Client: Which surface of the target, a polynucleotide kinase/phosphatase from Straboviridae, does my minibinder cover?

Target: MNLKQPSNKLRMITHMHSSNDQALSKSKVIFLDIDGVLNSQRSCFNDDLSTYCRFGYIGTNELARFHKLLEDTNAKVVLISSWANPRDKNRESEIAEVLNIEVYDTIASTGGGRQRGYHVMDYVNEHNLEHWVVIEDSIQHYVYEMDYHFVNVNGLIGLTHYDCELAKNILE

Starting binder: MTQEEALAMARELAKKAIKMSKKHGVPLTDELIDMNTGFVGKFVEDDPEAIAEFRRLLEEYKNQ

Backbone model:
């Protein structure tokens, strides 16, 4: 697999004119799904373990663990979730607000199956990301090119402390 | 699970989804019905009749 990218490096320099976004390739990036990660079979439908917003359930413990993960890594979040739409930045901001996180970008989650995985790989290759991880509960979104950059959350219980430790290690 | 068990689970989960909507003051929009329906498959082993029953109950509630 030849990943020489002279055009990608040039495109990055040109595209990263904004000083706020320069060096995304050096940033830690989390590709985040929400359903089955920040909520779960255990926490959804259960008011003791989740809250509810216009997008769906928010698992109280899952979200707290994710907040801790962000504190520990300072990772940028890229949404790949059916909650979001890459063409709707107001919706992205609403999601960021209800989760109390910053969202750097949103990419398409459409196509199902391996298409979601290929959307991630396109983004990784476009931005030459060096430190990234996908946090997702469905193995059917995994593609070989992701290699070890995939934390498979158990959607029955959602994001655990162990999942967060795996993500931290992958992001280093 | 049997289809009878899946249908019973679907009905129980519909009641819980409606309870969450009422308690939090969040109307069950078409989008939220789709979202809730997406979760229910995991509880009913993707039984299509159970999933359809769940959705029907939420649609019925929404249209009250």
């Amino acid at each position: 697999m030849n990943l020489k990218q002279p055009s990608n490096k040039l495109r990055m320099i040109t595209h990263m004119h904004s000083s706020n976004d320069q060096a995304l390739s050096k940033s830690k990036v989390i590709f985040l799904d929400i359903d089955g990660v920040l909520n779960s079979q255990r926490s959804c439908f259960n008011d003791d373990l989740s809250t509810y917003c216009r997008f769906g359930y928010i698992g109280t413990n899952e979200l707290a663990r994710f907040h801790k993960l962000l504190e520990d890594t300072n990772a940028k979040v890229v949404l790949i979730s059916s909650w979001a739409n890459p063409r709707d930045k107001n919706r992205e901001s609403e999601i960021a607000e209800v989760l109390n996180i910053e969202v750097y970008d949103t990419i398409a989650s459409t196509g199902g199956g391996r298409q979601r995985g290929y959307h991630v790989m396109d983004y990784v290759n476009e931005h030459n990301l060096e430190h990234w991880v996908v946090i997702e509960d469905s193995i059917q979104h995994y593609v070989y090119e992701m290699d070890y950059h995939f934390v498979n959350v158990n959607g029955l219980i959602g994001l655990t402390h162990y999942d967060c430790e795996l993500a931290k290690n992958i992001l280093e | 699970m049997t289809q009878e068990e899946a249908l019973a689970m679907a009905r129980e989960l519909a009641k819980k989804a409606i309870k969450m909507s009422k308690k939090h003051g969040v109307p069950l929009t078409d989008e939220l019905i789709d979202m809730n329906t997406g979760f229910v498959g995991k509880f009913v082993e993707d039984d299509p009749e159970a999933i359809a029953e769940f959705r029907r109950l939420l649609e019925e509630y929404k249209n009250q």

Consultant: It covers a patch of loops and short strands, including the target's Phe45, Asp47, Tyr52 and Tyr57, mainly with its first two helices and the loop between them. All structures and outcomes here come from computation, and none from experiment.

Client: What happens with S21Y and K42H together?

Consultant: Predicted binding is much weaker. The binder's Ser21 and Lys42 only graze the target's Tyr52 and Gln41, respectively. The variant has no reliable placement, so neither swap can be singled out.

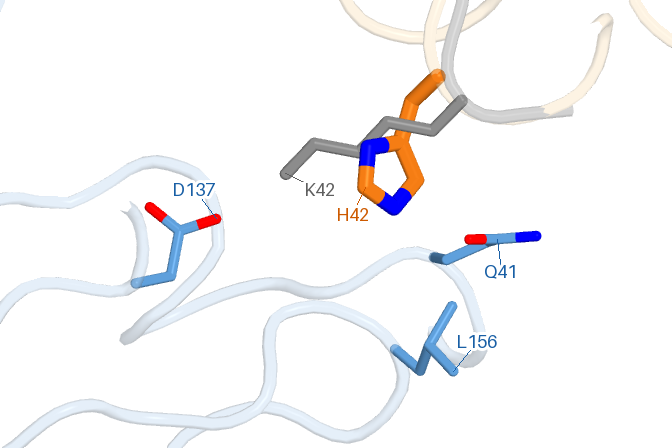
K42H, overlaid on the earlier pose near the target's Gln41, Asp137 and Leu156, with the old side chain gray, the new one orange and target residues blue. Here and below, any dashes link polar atoms that lie close in one sampled model; some don't hold up in repeat predictions, and the text doesn't count them.

Client: And M20A, in the first helix?

Consultant: It is predicted to destabilize the complex greatly. Methionine reaches the target's Asp47, Tyr52 and Tyr57, while alanine keeps only Tyr52, and other binder residues lose contacts too. The long side chain probably fills space beside those rings.

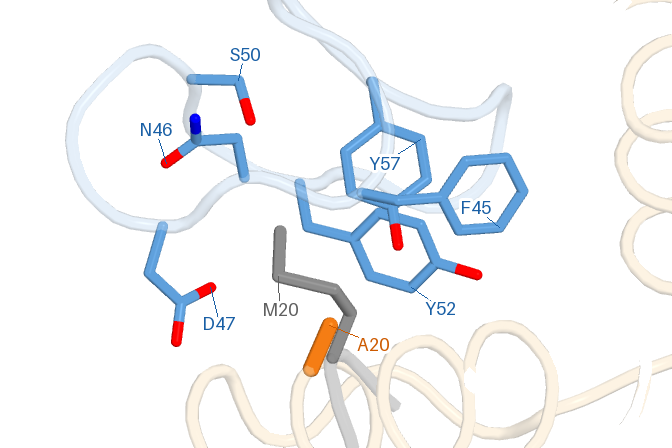
M20A with the target's Asp47, Tyr52 and Tyr57.

Client: What about M20L?

Consultant: Predicted binding is essentially unchanged. Leucine keeps methionine's partners and adds the target's Phe45, suggesting that another sizable nonpolar residue can do the job. We stay with the starting design.

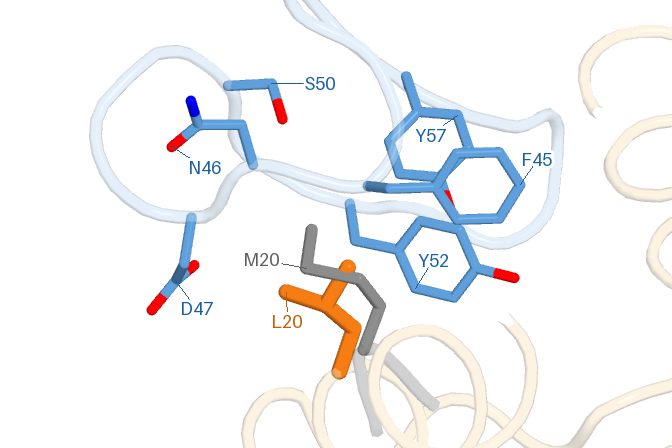
M20L among the target's Phe45, Asp47, Tyr52 and Tyr57.

Client: How does V40A fare, in the second helix?

Consultant: This variant is expected to be a stronger binder and becomes the working design. Neither side chain steadily contacts the target, so the effect is presumably indirect. The first helix changes partners: its Met9 and Glu12 meet the target's Phe45, and its Lys16 forms a salt bridge with the target's Asp47, while some other contacts lapse.

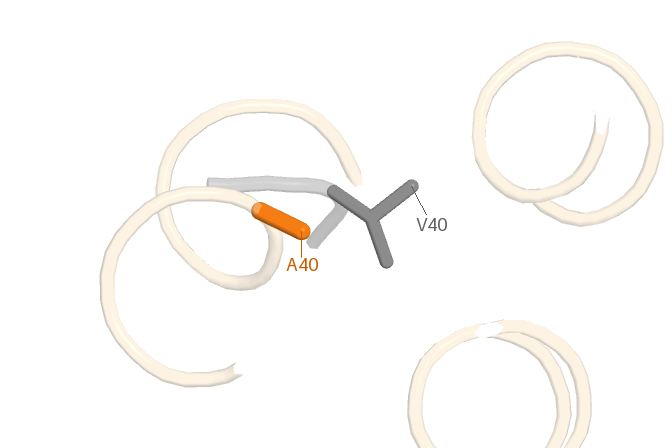
V40A, with no target residue near enough to draw.

Client: Suppose we add M20A and F39M.

Consultant: Predicted binding holds level, so neither is kept. Ala20 again touches only the target's Tyr52. Binder position 39 gives up the target's Asp35, Asn39, Ser40 and Tyr57, retains Cys44 and gains Phe45. Since M20A was costly earlier, Met39 or Ala40 may be compensating.

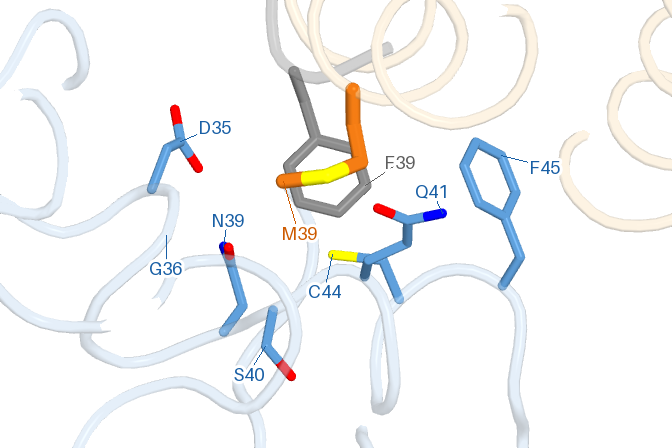
F39M near the target's Asn39, Cys44 and Phe45.

Client: What does V26Y do in the binder's loop?

Consultant: It is predicted to destabilize the complex severely. Valine nestles against the target's Tyr52, Cys53 and Arg54, whereas the tyrosine variant cannot be docked with confidence. The ring may be too bulky there.

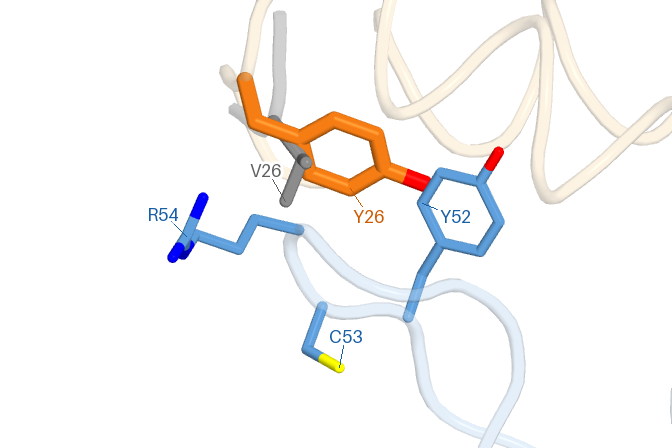
V26Y, overlaid on the earlier pose beside the target's Tyr52, Cys53 and Arg54.

Client: And K15G with F39M?

Consultant: The pair is predicted to stabilize the complex, and both join the working design. Binder position 15 has no lasting target contact before or after. Met39 again exchanges phenylalanine's broader reach for the target's Cys44 and Phe45, and the first helix returns to roughly its starting contacts. Flexible methionine may fit well here, but neither swap is tested alone.

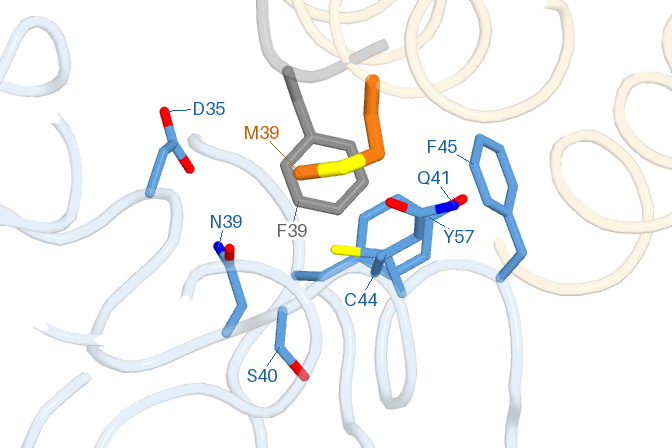
F39M beside the target's Gln41, Cys44 and Phe45.

Client: What about A40V with F54I?

Consultant: Expect a much weaker binder. Phe54, in the binder's third helix, rests against the target's Phe45, and isoleucine loses that contact. Val40 also loses alanine's faint touch on the same ring. Losing the aromatic pairing could matter, but this variant also undoes a favorable swap.

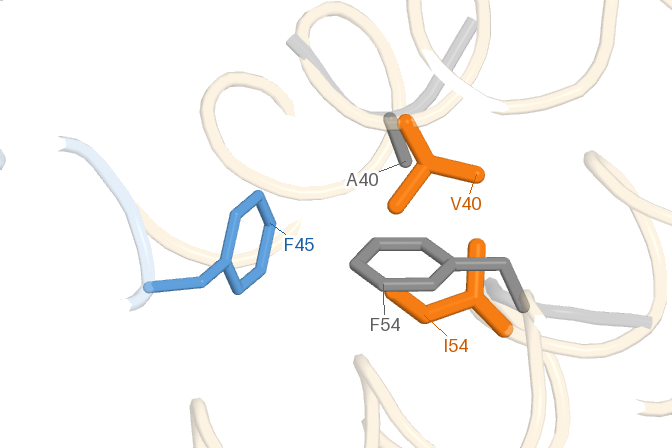
F54I and A40V with the target's Phe45.

Client: How about M39Q?

Consultant: Predicted binding becomes far weaker. Methionine lies against the target's Cys44 and Phe45, and with glutamine no dependable arrangement emerges. The two are similar in length, so the polar amide probably suits this greasy spot poorly.

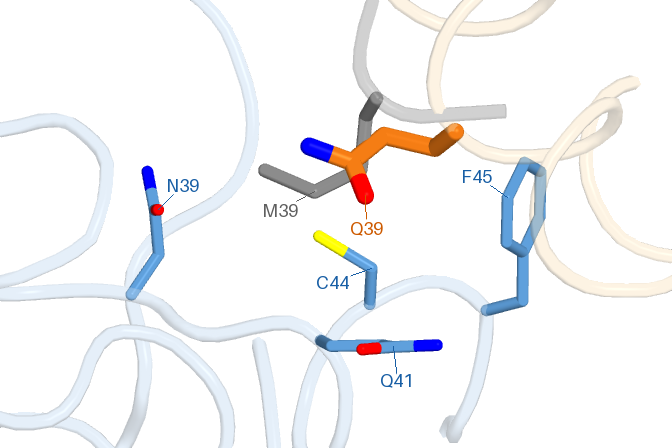
M39Q near the target's Cys44 and Phe45.

Client: Back in the loop, what does V26E give?

Consultant: An expected weaker binder. Glutamate keeps valine's contacts with the target's Tyr52, Cys53 and Arg54, and even hydrogen bonds to the Arg54 backbone. That bond may not repay the cost of partly burying a charge.

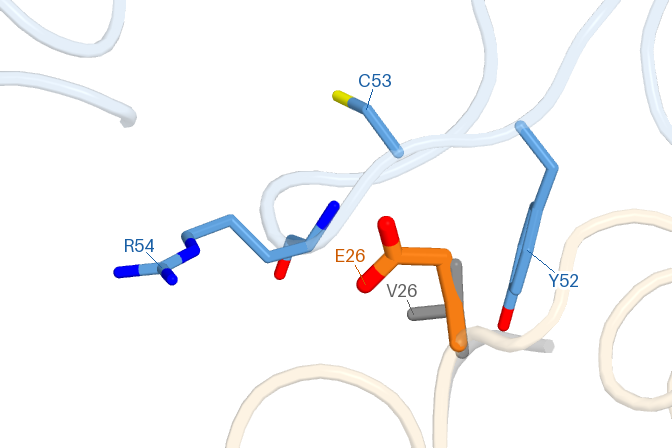
V26E with the target's Tyr52, Cys53 and Arg54.

Client: And V26L?

Consultant: It is predicted to destabilize the complex too. Leucine still meets the target's Tyr52 and Cys53 but loses Arg54. Being nonpolar seems insufficient, and valine's branching close to the backbone may fit better.

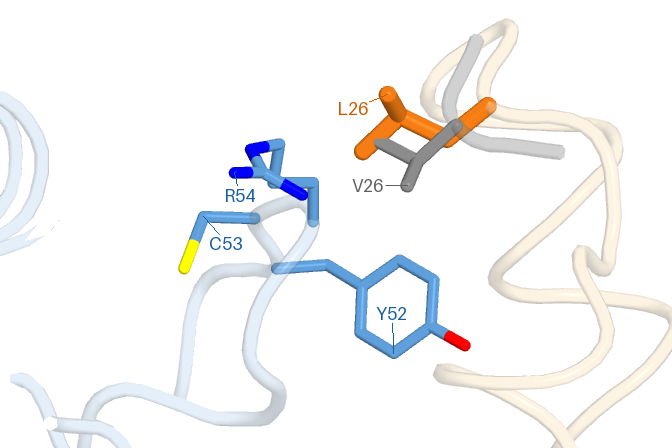
V26L beside the target's Tyr52, Cys53 and Arg54.

Client: What comes of A40M?

Consultant: Predicted binding hardly moves, so alanine stays. Methionine makes fuller contact with the target's Phe45, which alanine only brushes, to no evident benefit. Small size alone therefore cannot explain alanine's earlier advantage over valine.

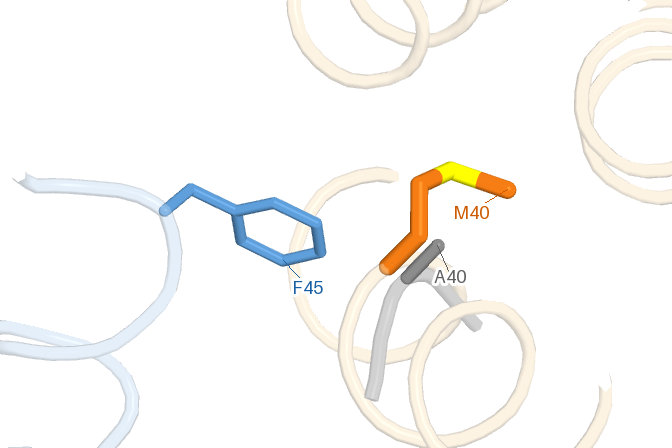
A40M and the target's Phe45.

Client: What about N36Y, in the second helix?

Consultant: The variant is expected to be a far weaker binder. Asparagine hydrogen bonds to the target's Tyr52 and Tyr57, and with tyrosine the binder's position becomes uncertain. A compact amide probably satisfies those partners in a way the large ring cannot.

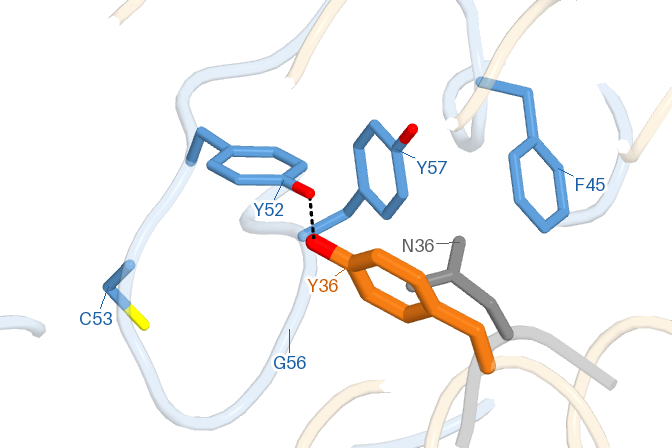
N36Y near the target's Phe45, Tyr52 and Tyr57.

Client: And F54Y?

Consultant: Predicted binding is sharply weaker. Tyrosine touches the target's Phe45 just as phenylalanine does, so the contacts don't explain it. Perhaps the added hydroxyl is poorly accommodated in nonpolar surroundings.

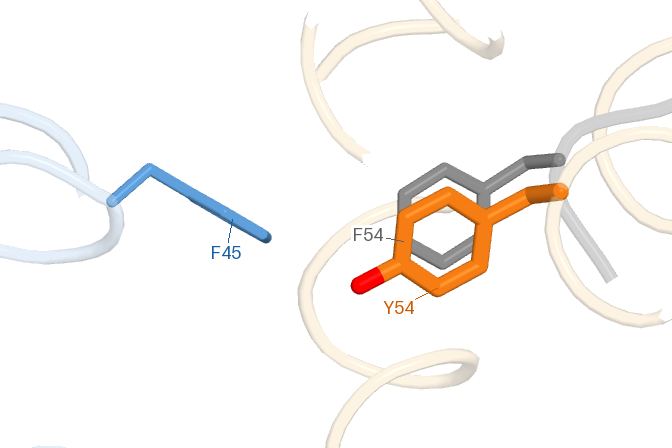
F54Y with the target's Phe45.

Client: What if we combine L32W and M35Y?

Consultant: Predicted binding stays about the same, and neither is adopted. Tryptophan keeps leucine's contact with the target's Tyr52 but loses Arg54 and Phe55. The binder's Tyr35 keeps methionine's contacts with the target's Gly56 and Tyr57, and adds hydrogen bonds to Asp35, Asn39 and the Tyr57 backbone. A gain and a loss may be cancelling.

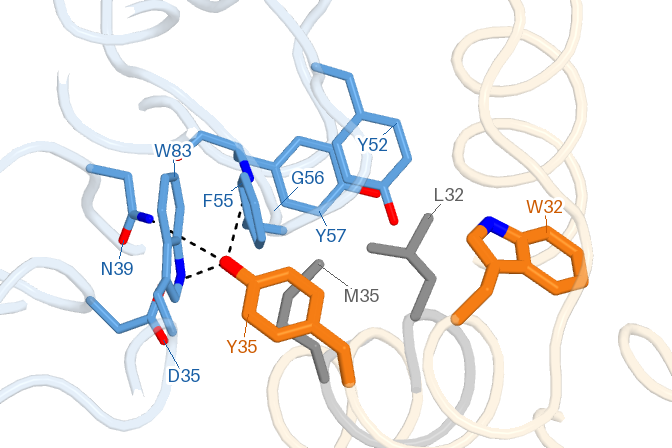
M35Y and L32W with the target's Asp35, Asn39, Tyr52, Phe55 and Tyr57.

Client: And M35Y alone?

Consultant: It is predicted to stabilize the complex and enters the working design. Tyrosine makes those same hydrogen bonds while lying against the target's Gly56 and Tyr57. Its ring seems to preserve methionine's packing while its hydroxyl reaches polar partners. The comparison suggests Trp32 was offsetting this benefit.

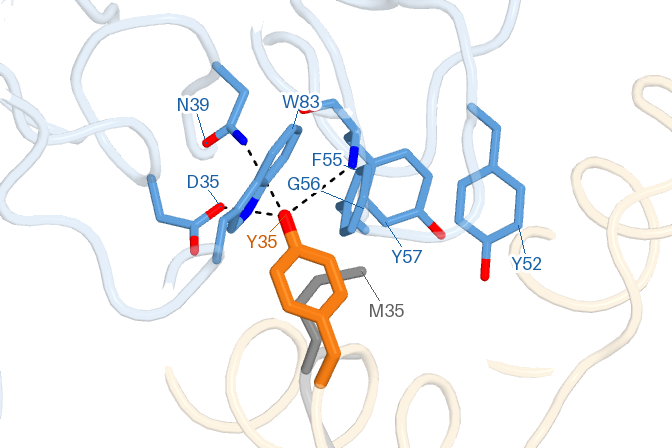
M35Y among the target's Asp35, Asn39, Gly56 and Tyr57.

Client: How do A17V and F54W fare together?

Consultant: They are predicted to destabilize the complex markedly, so neither stays. Both binder positions touch the target's Phe45 before and after. Larger side chains might crowd that ring, but the contacts don't show it, and either swap could be responsible.

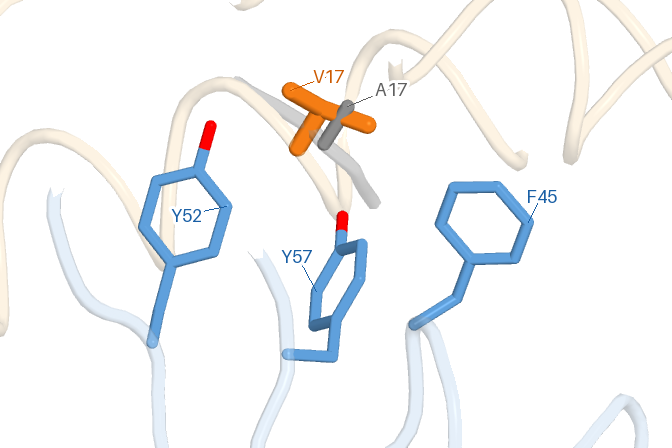
A17V near the target's Phe45, Tyr52 and Tyr57.

Client: What does N36Y do with Tyr35 now beside it?

Consultant: Predicted binding is weaker. This time the ring settles against the target's Phe45, Tyr52, Gly56 and Tyr57, but asparagine's hydrogen bonds vanish, as does the bond from the binder's Tyr35 to the target's Tyr57 backbone. Wider contact apparently cannot replace them.

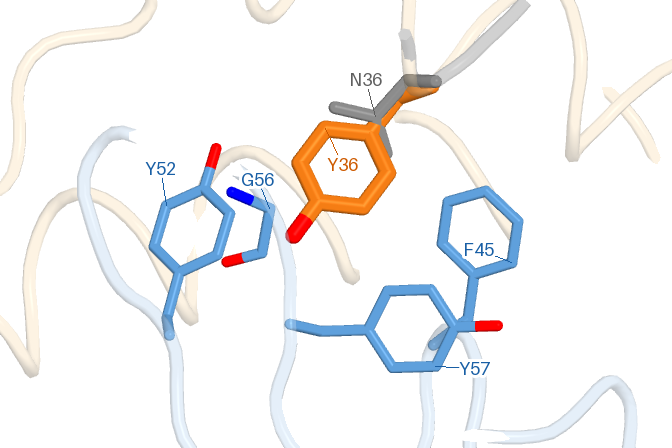
N36Y among the target's Phe45, Tyr52, Gly56 and Tyr57.

Client: And V26I with L32G?

Consultant: Predicted binding shows no real change, so the working design stands. Isoleucine, branched like valine, keeps the target's Tyr52, Cys53 and Arg54. Glycine loses leucine's contacts with Arg54 and Phe55 and only skims Tyr52. Leu32 may be dispensable, unless Ile26 is making up for it.

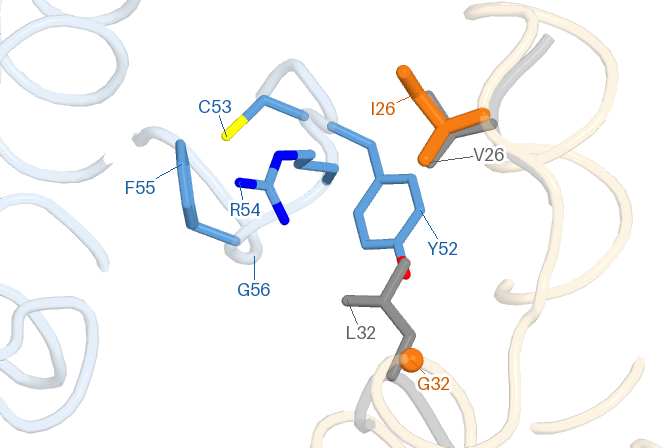
V26I and L32G with the target's Tyr52, Cys53, Arg54 and Phe55.

Client: Which design comes out best overall?

Consultant: The one carrying K15G, M35Y, F39M and V40A. It is expected to be a far stronger binder than the starting design, with a confidently modelled interface.

Final binder: MTQEEALAMARELAGKAIKMSKKHGVPLTDELIDYNTGMAGKFVEDDPEAIAEFRRLLEEYKNQ

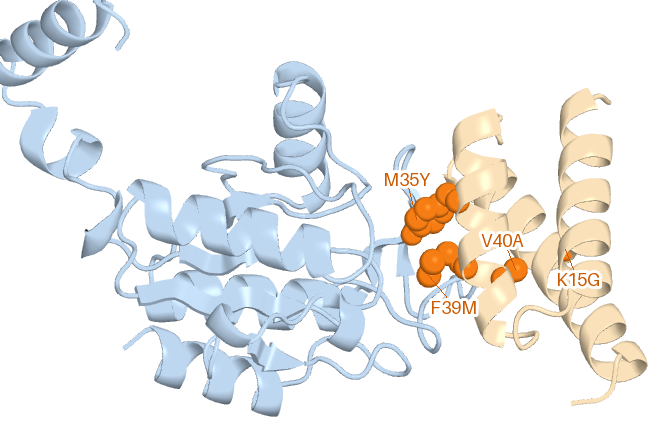
The whole final complex, with the target pale blue, the binder pale orange and side chains that differ from the start as orange spheres.

Client: So what does this target want from a binder?

Consultant: The predictions favor a nonpolar cradle for the target's Phe45, including the binder's Leu13, Ala17, Met39, Phe43 and Phe54. Alanine or methionine suits binder position 40. Beside the target's Tyr52 and Tyr57, they favor methionine or leucine at binder position 20, and valine, or possibly isoleucine, at 26. Hydrogen bonds come from the binder's Asn36, to those tyrosines, and its Tyr35, to the target's Asp35, Asn39 and Tyr57 backbone.

On the binder, they argue against glutamine at 39, tyrosine at 36 or 54, tryptophan at 32, and tyrosine, glutamate or leucine at 26. Shrinking position 20 is risky, depending on the other swaps. Throughout, matching shape and polarity appears to count for more than adding contacts.